# Editing a nanobody against a bacterial recombinase

A lone histidine sits among the leucines, lysines and aromatic residues of a mostly helical patch on a bacterial recombinase, the target here. Its ring can both stack against other side chains and form hydrogen bonds.

Target sequence: MAKKPNKATKELYKKAVNFGCVVCKLHMGVYTEPCIHHLTGAGMGKKSDKIIPLCHTHHQGIEGIHHIGTKKWEKKFGSQSDLAQYFLAQD

Starting nanobody (VHH): QVQLQESGGGLVQAGGSLRLSCAVSGIIFSASLFYWYRQAPGKQRELVAIIAVDGGTSYADSAKGRFTISRDNTKNTVYLQMDNLKPEDTAVYYCNARFNFVSYWGQGTQVTVSS

Predicted structure:
Amino acid sequence: MAKKPNKATKELYKKAVNFGCVVCKLHMGVYTEPCIHHLTGAGMGKKSDKIIPLCHTHHQGIEGIHHIGTKKWEKKFGSQSDLAQYFLAQD
Amino acid sequence: QVQLQESGGGLVQAGGSLRLSCAVSGIIFSASLFYWYRQAPGKQRELVAIIAVDGGTSYADSAKGRFTISRDNTKNTVYLQMDNLKPEDTAVYYCNARFNFVSYWGQGTQVTVSS
């Protein structure tokens, strides 16, 4: 049985869209329209509850985690867990 | 040449305070984001605090309410104010800068908190 996103999940996604790409924000201080990226590789399945907002370039584009791979991406932009901590701590 | 020079570590009794400094040269300070990490003997390095290019901050749970990261763009220096120190805060503390998507590390400064 599929479950609807609860209120907390909907608020988290709204926060992510309002925040913008975490890479662009942290490294350049600018807003870029994001997609929702679910964290991978830390012993979690693809449907992890932890998310970070990433613009196309840093998500699936030429510098994206799904394009260049997690190891290279994290070396360049920071670990997914560190980025999630920063994003989640912001209000 | 990029240099991150930590200072301000030392021996302090539990409940005490220390202020760590990270003096930065060789990169554009105002366009850099900074981290403080720490590593205790036999443990993995752990994130303590982040300060973003725009000044936004984040803290690990172990640091919240006791530690404060700050930056002074006029002195090109990042600080970590550590209050109410505990023996479990004993570690080497490292300053890390990310500028233009390249990571730079300082040499670390030892903090030892005695009971």

All structures and outcomes here are computed, and none has been measured. Residues are numbered sequentially along each chain, without an antibody numbering scheme. Each trial makes substitutions in the parent, the best nanobody so far, which at first has no reliably modelled position on the target.

## Trial 1: Leu33 to Trp

Changing Leu33 to Trp in CDR1 weakens predicted binding. Neither version docks convincingly, so no contact explains why the larger side chain fares worse.

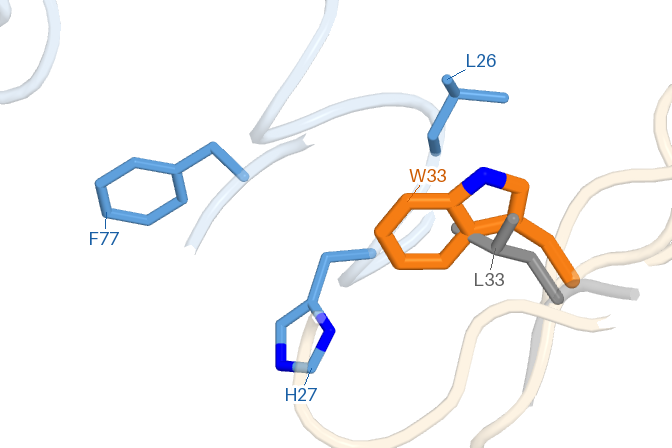
Leu33 to Trp near target Leu26, His27 and Phe77, with the old side chain gray, the new one orange and target residues blue. Here and below, any dashes link polar atoms that lie close in one sampled model; a bond that most other predictions lack is treated as absent in the text.

## Trial 2: Leu33 to Phe, Asp54 to Glu, Phe101 to Leu

With Leu33 to Phe in CDR1, Asp54 to Glu in CDR2 and Phe101 to Leu in CDR3, the variant comes out behind in the prediction. Its placement remains uncertain, and the three effects cannot be separated.

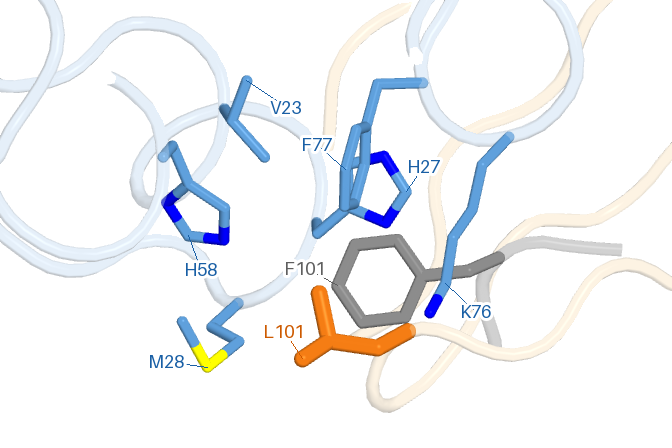
Phe101 to Leu near target His27, Met28, Lys76 and Phe77.

## Trial 3: Ile50 to Val

Ile50 to Val in CDR2 scores below the parent. The side chain loses one carbon, but there is no dependable interface in which to trace the cost.

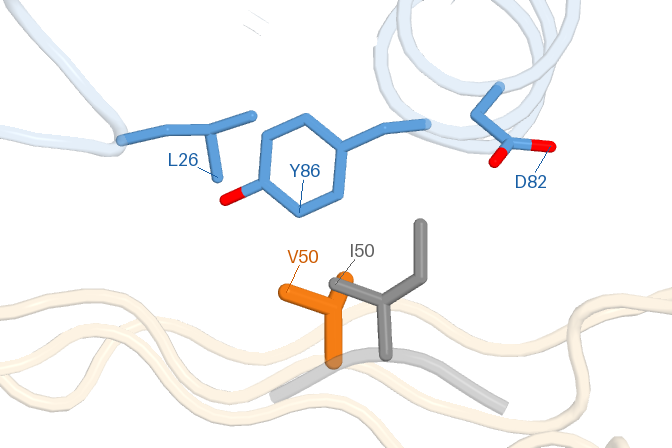
Ile50 to Val near target Leu26, Asp82 and Tyr86.

## Trial 4: Ala31 to Tyr, Tyr35 to Asn, Phe101 to Tyr

Predicted affinity decreases when Ala31 to Tyr and Tyr35 to Asn in CDR1 join Phe101 to Tyr in CDR3. Redistributing aromatic and polar groups leaves the docking unresolved.

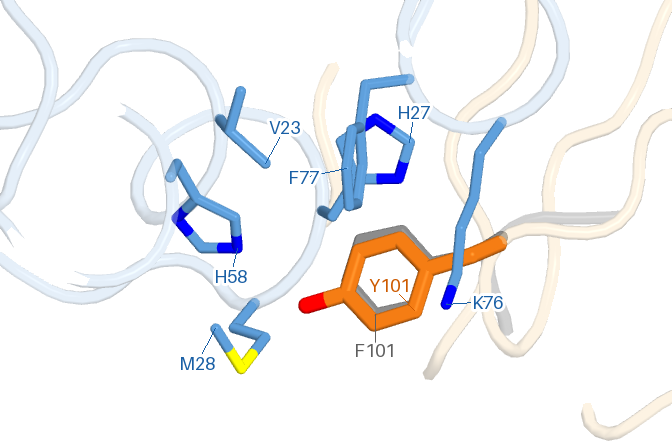
Phe101 to Tyr near target His27, Met28, Lys76 and Phe77.

## Trial 5: Ser58 to Gln

Ser58 to Gln in CDR2 also comes out behind in the prediction. The longer polar side chain yields no trustworthy contacts to interpret, and the starting design remains the parent.

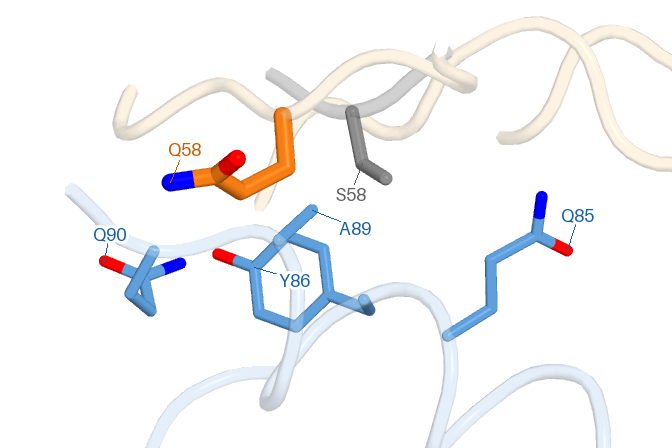
Ser58 to Gln near target Gln85, Tyr86, Ala89 and Gln90.

## Trial 6: Thr57 to Trp

Thr57 to Trp in CDR2 strengthens predicted binding, and this variant becomes the parent. The nanobody now takes up a defined position, with a backbone hydrogen bond between its residue 57 and target Gln90. That bond does not explain why tryptophan helps, though the substitution may influence the loop's shape.

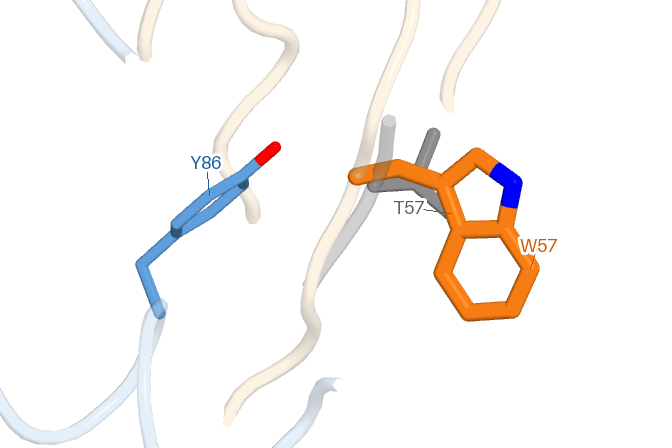
Thr57 to Trp near target Tyr86.

## Trial 7: Leu33 to Ile, Gly56 to Ile, Phe101 to Leu

Together, Leu33 to Ile, Gly56 to Ile and Phe101 to Leu score far below the parent. In the parent, Leu33 rests against target Leu26 and His27, while Gly56 in CDR2 grazes target Tyr86. Phe101 nestles among target His27, Met28, Lys76 and Phe77.

The variant no longer docks reliably. Altered branching at 33, added bulk at 56 or the missing ring at 101 could each be responsible.

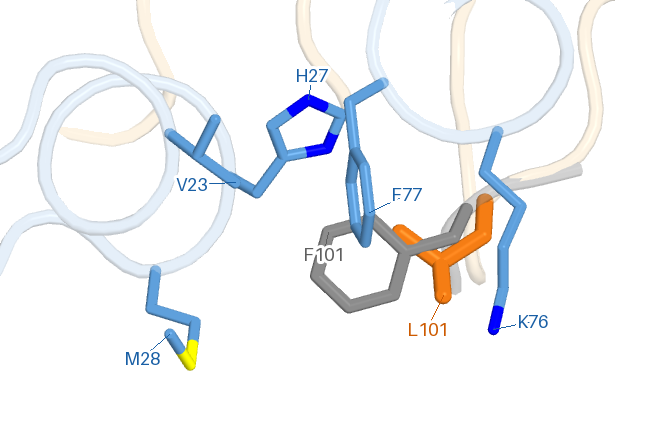
Phe101 to Leu beside target Val23, His27, Met28, Lys76 and Phe77.

## Trial 8: Ala31 to Leu

Predicted binding is weaker with Ala31 to Leu. Both side chains only brush target His27, so the extra hydrophobic surface finds no new partner. The contacts do not account for the decline.

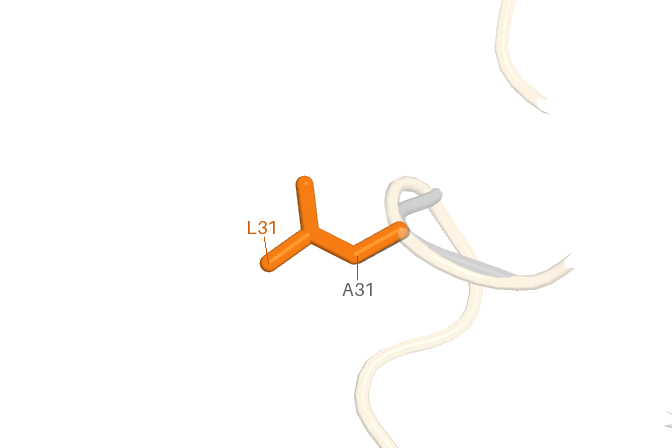
Ala31 to Leu, with no target residue close enough to be drawn.

## Trial 9: Ser58 to Val

Ser58 to Val sharply decreases predicted affinity. The parent's serine hydrogen-bonds to target Gln85 and lies against target Tyr86, whereas the variant has no settled placement. Valine both removes the hydroxyl and adds a branch, which may crowd this spot.

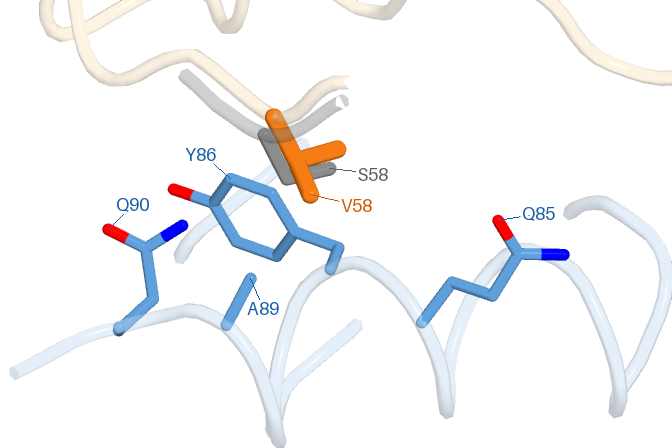
Ser58 to Val beside target Gln85, Tyr86, Ala89 and Gln90.

## Trial 10: Leu33 to Phe

On its own, Leu33 to Phe comes out far behind in the prediction. Leucine's fit against target Leu26 and His27 gives way to uncertain docking. Both side chains are hydrophobic, so shape is the likely issue: a rigid ring may not fit where leucine does.

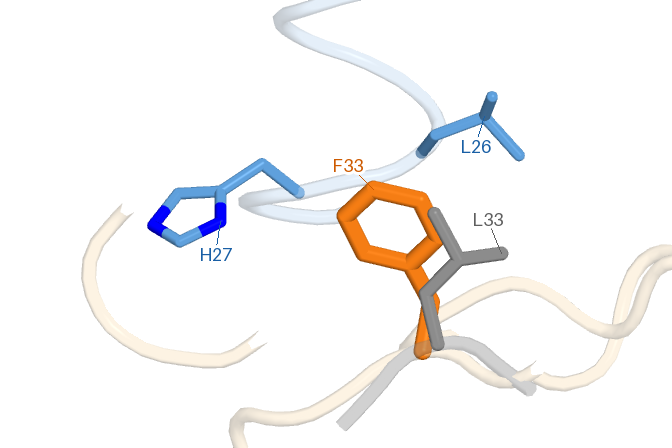
Leu33 to Phe beside target Leu26 and His27.

## Trial 11: Phe99 to Tyr

Phe99 to Tyr in CDR3 leaves predicted affinity about the same. Neither ring touches the target consistently, which probably explains why the added hydroxyl matters little. The parent keeps Phe99.

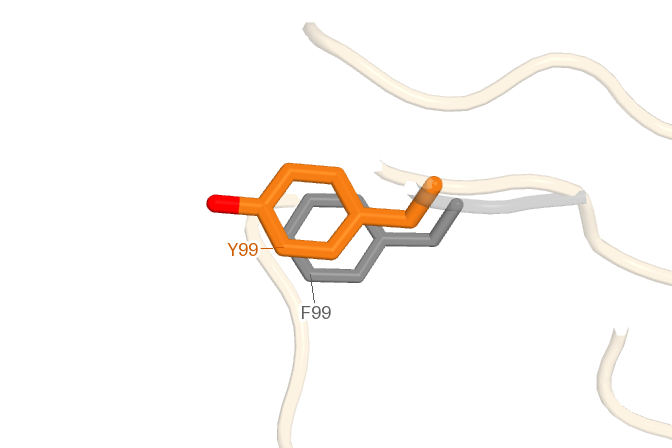
Phe99 to Tyr, with no target residue close enough to be drawn.

## Trial 12: Ala31 to Tyr, Gly56 to Ala, Phe101 to Trp

Combining Ala31 to Tyr, Gly56 to Ala and Phe101 to Trp makes predicted binding much weaker. The model can no longer place the nanobody with confidence. All three add bulk, at the light contacts with target His27 and Tyr86 and in the cluster around target Met28 and Phe77. Crowding is plausible, but cannot be assigned to one position.

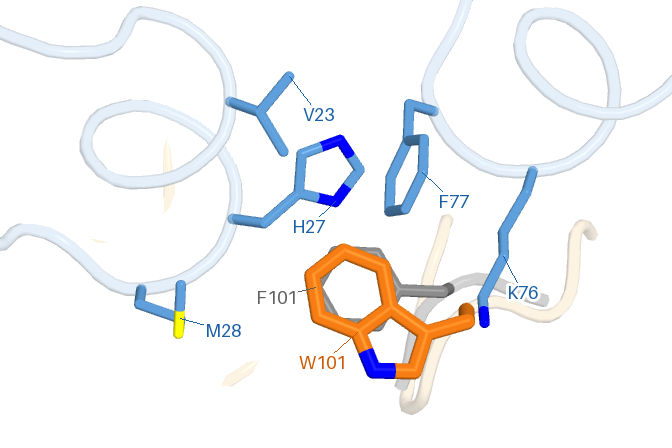
Phe101 to Trp beside target Val23, His27, Met28, Lys76 and Phe77.

## Trial 13: Val53 to Ala

Val53 to Ala in CDR2 scores far below the parent. Valine leans on target His27 and forms a backbone-to-backbone hydrogen bond with target Leu26. Alanine could make the same bond, yet the defined pose disappears. This suggests that valine's side chain helps hold the loop in place.

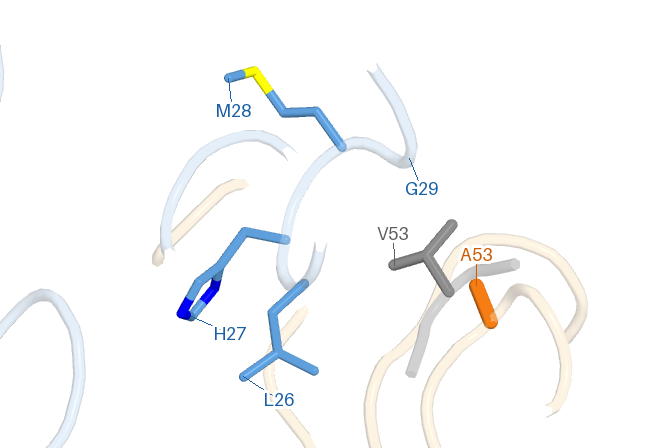
Val53 to Ala beside target Leu26, His27, Met28 and Gly29.

## Trial 14: Ile50 to Leu, Ser58 to Arg, Arg98 to Val

Predicted affinity decreases steeply with Ile50 to Leu, Ser58 to Arg and Arg98 to Val. In the parent, Ile50 and Ser58 both contact target Tyr86. Arg98 in CDR3 lies along target His27 and hydrogen-bonds to the backbone of target Lys75 and Lys76.

The variant has no dependable pose. Arginine may be too large at 58 and valine too short at 98, but neither is tested alone.

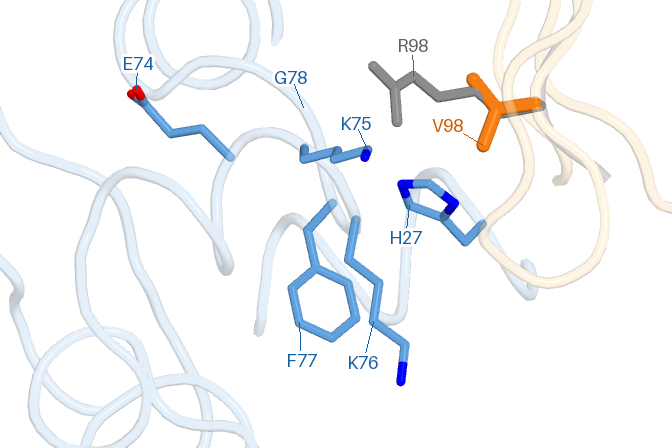
Arg98 to Val near target His27, Lys75, Lys76 and Phe77, with the variant laid onto the parent's pose.

## Trial 15: Trp57 to Ile, Ser58 to Ala, Asn100 to Gly

The variant with Trp57 to Ile, Ser58 to Ala and Asn100 to Gly comes out ahead in the prediction, and all three substitutions carry forward. Ile57 keeps the backbone hydrogen bond to target Gln90, so tryptophan is not essential for it. Ala58 still meets target Tyr86 but gives up serine's bond to target Gln85.

Residue 100 in CDR3 makes no lasting target contact before or after. With no new contact at these positions, the source of the gain is unclear.

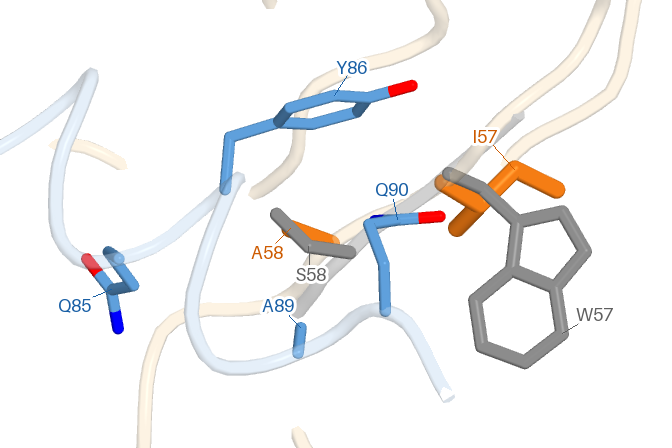
Ser58 to Ala and Trp57 to Ile near target Gln85, Tyr86, Ala89 and Gln90.

## Trial 16: Ala58 to Ser

Reverting Ala58 to Ser makes predicted binding far weaker. Alanine's contact with target Tyr86 is replaced by uncertain docking, so alanine matters in this parent. A small nonpolar group may suit the tyrosine ring best. Serine did support a pose alongside Trp57 and Asn100, however, so the preference appears to depend on the rest of the nanobody.

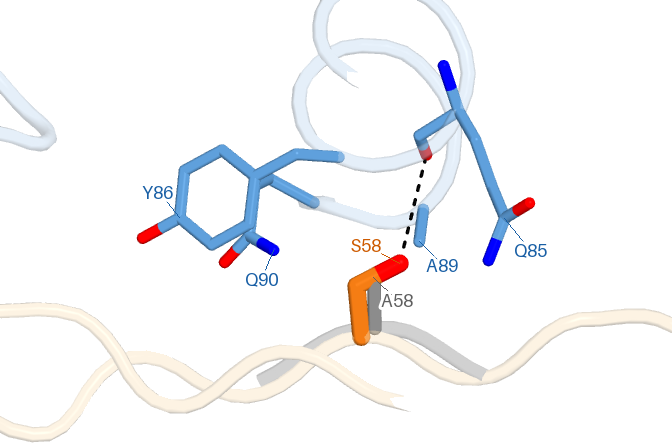
Ala58 to Ser beside target Gln85, Tyr86, Ala89 and Gln90.

## Trial 17: Leu33 to Asn, Asp54 to Trp, Gly56 to Leu

Leu33 to Asn, Asp54 to Trp and Gly56 to Leu together score far below the parent, and the docking becomes unreliable. Asparagine puts a polar group where leucine met target Leu26 and His27. Tryptophan cannot keep Asp54's salt bridge to target Lys25. Leucine adds bulk where Gly56 skimmed target Tyr86 and Gln90. Any of these could contribute.

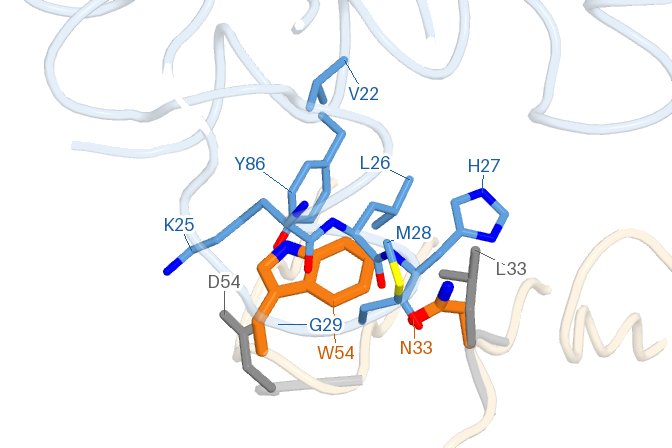
Asp54 to Trp and Leu33 to Asn near target Lys25, Leu26 and His27, with the variant laid onto the parent's pose.

## Trial 18: Arg98 to Trp

Arg98 to Trp greatly increases predicted affinity and is kept. Arginine's hydrogen bonds to the backbone of target Lys75 and Lys76 are lost. Tryptophan retains the contact with target His27 and spreads across target Lys75, Lys76, Phe77 and Gly78. Elsewhere, nanobody Tyr35 now presses against target Asp82.

The broad ring probably covers this surface better than arginine's slender chain. Removing a positive charge beside the target's lysines may also help.

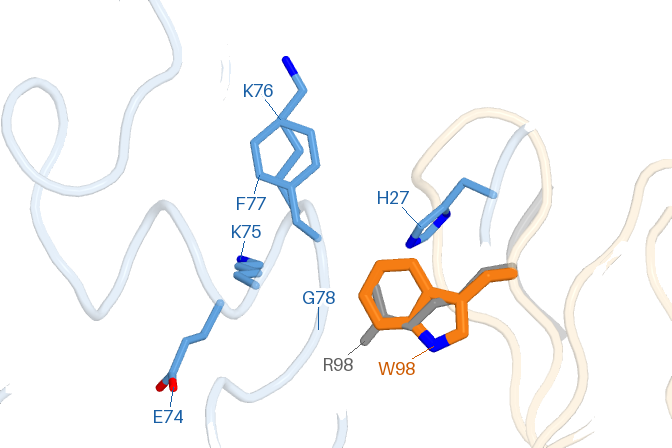
Arg98 to Trp beside target His27, Lys75, Lys76, Phe77 and Gly78.

## The resulting design

The best design carries Ile57, Ala58, Trp98 and Gly100. It comes out far ahead of the start in the prediction, with a confidently modelled interface.

Final sequence: QVQLQESGGGLVQAGGSLRLSCAVSGIIFSASLFYWYRQAPGKQRELVAIIAVDGGIAYADSAKGRFTISRDNTKNTVYLQMDNLKPEDTAVYYCNAWFGFVSYWGQGTQVTVSS

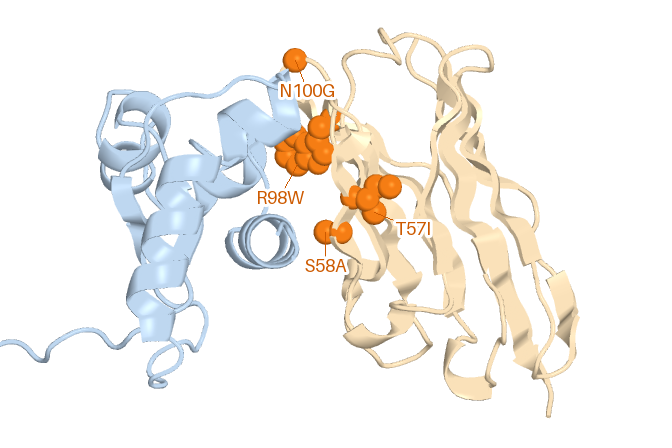
The whole final complex, with the target pale blue, the nanobody pale orange and side chains that differ from the start as orange spheres.

## What this target wants

Around target His27, the predictions favor hydrophobic side chains of particular shapes. Binder Leu33 and Val53 meet the target's Leu26 and His27 patch, while aromatic Trp98 and Phe101 extend the interface to target Lys76 and Phe77. Nearby, the binder's acidic Asp54 pairs with target Lys25.

Around target Tyr86, the model favors compact nonpolar contacts from binder Ile50, Ala52 and especially Ala58. The backbones of binder Ile57 and Tyr59 hydrogen-bond to target Gln90 and Gln85, respectively. Binder Tyr35 and the framework's Tyr37 and Leu47 gather around target Asp82, with Tyr37 supplying a hydrogen bond.

The predictions argue against a ring at binder position 33, trimming Val53, enlarging Ala31 to leucine, or going larger than alanine at 58. Keeping Asp54, Gly56 and Phe101 is also favored, though less certainly, since they change only alongside other substitutions.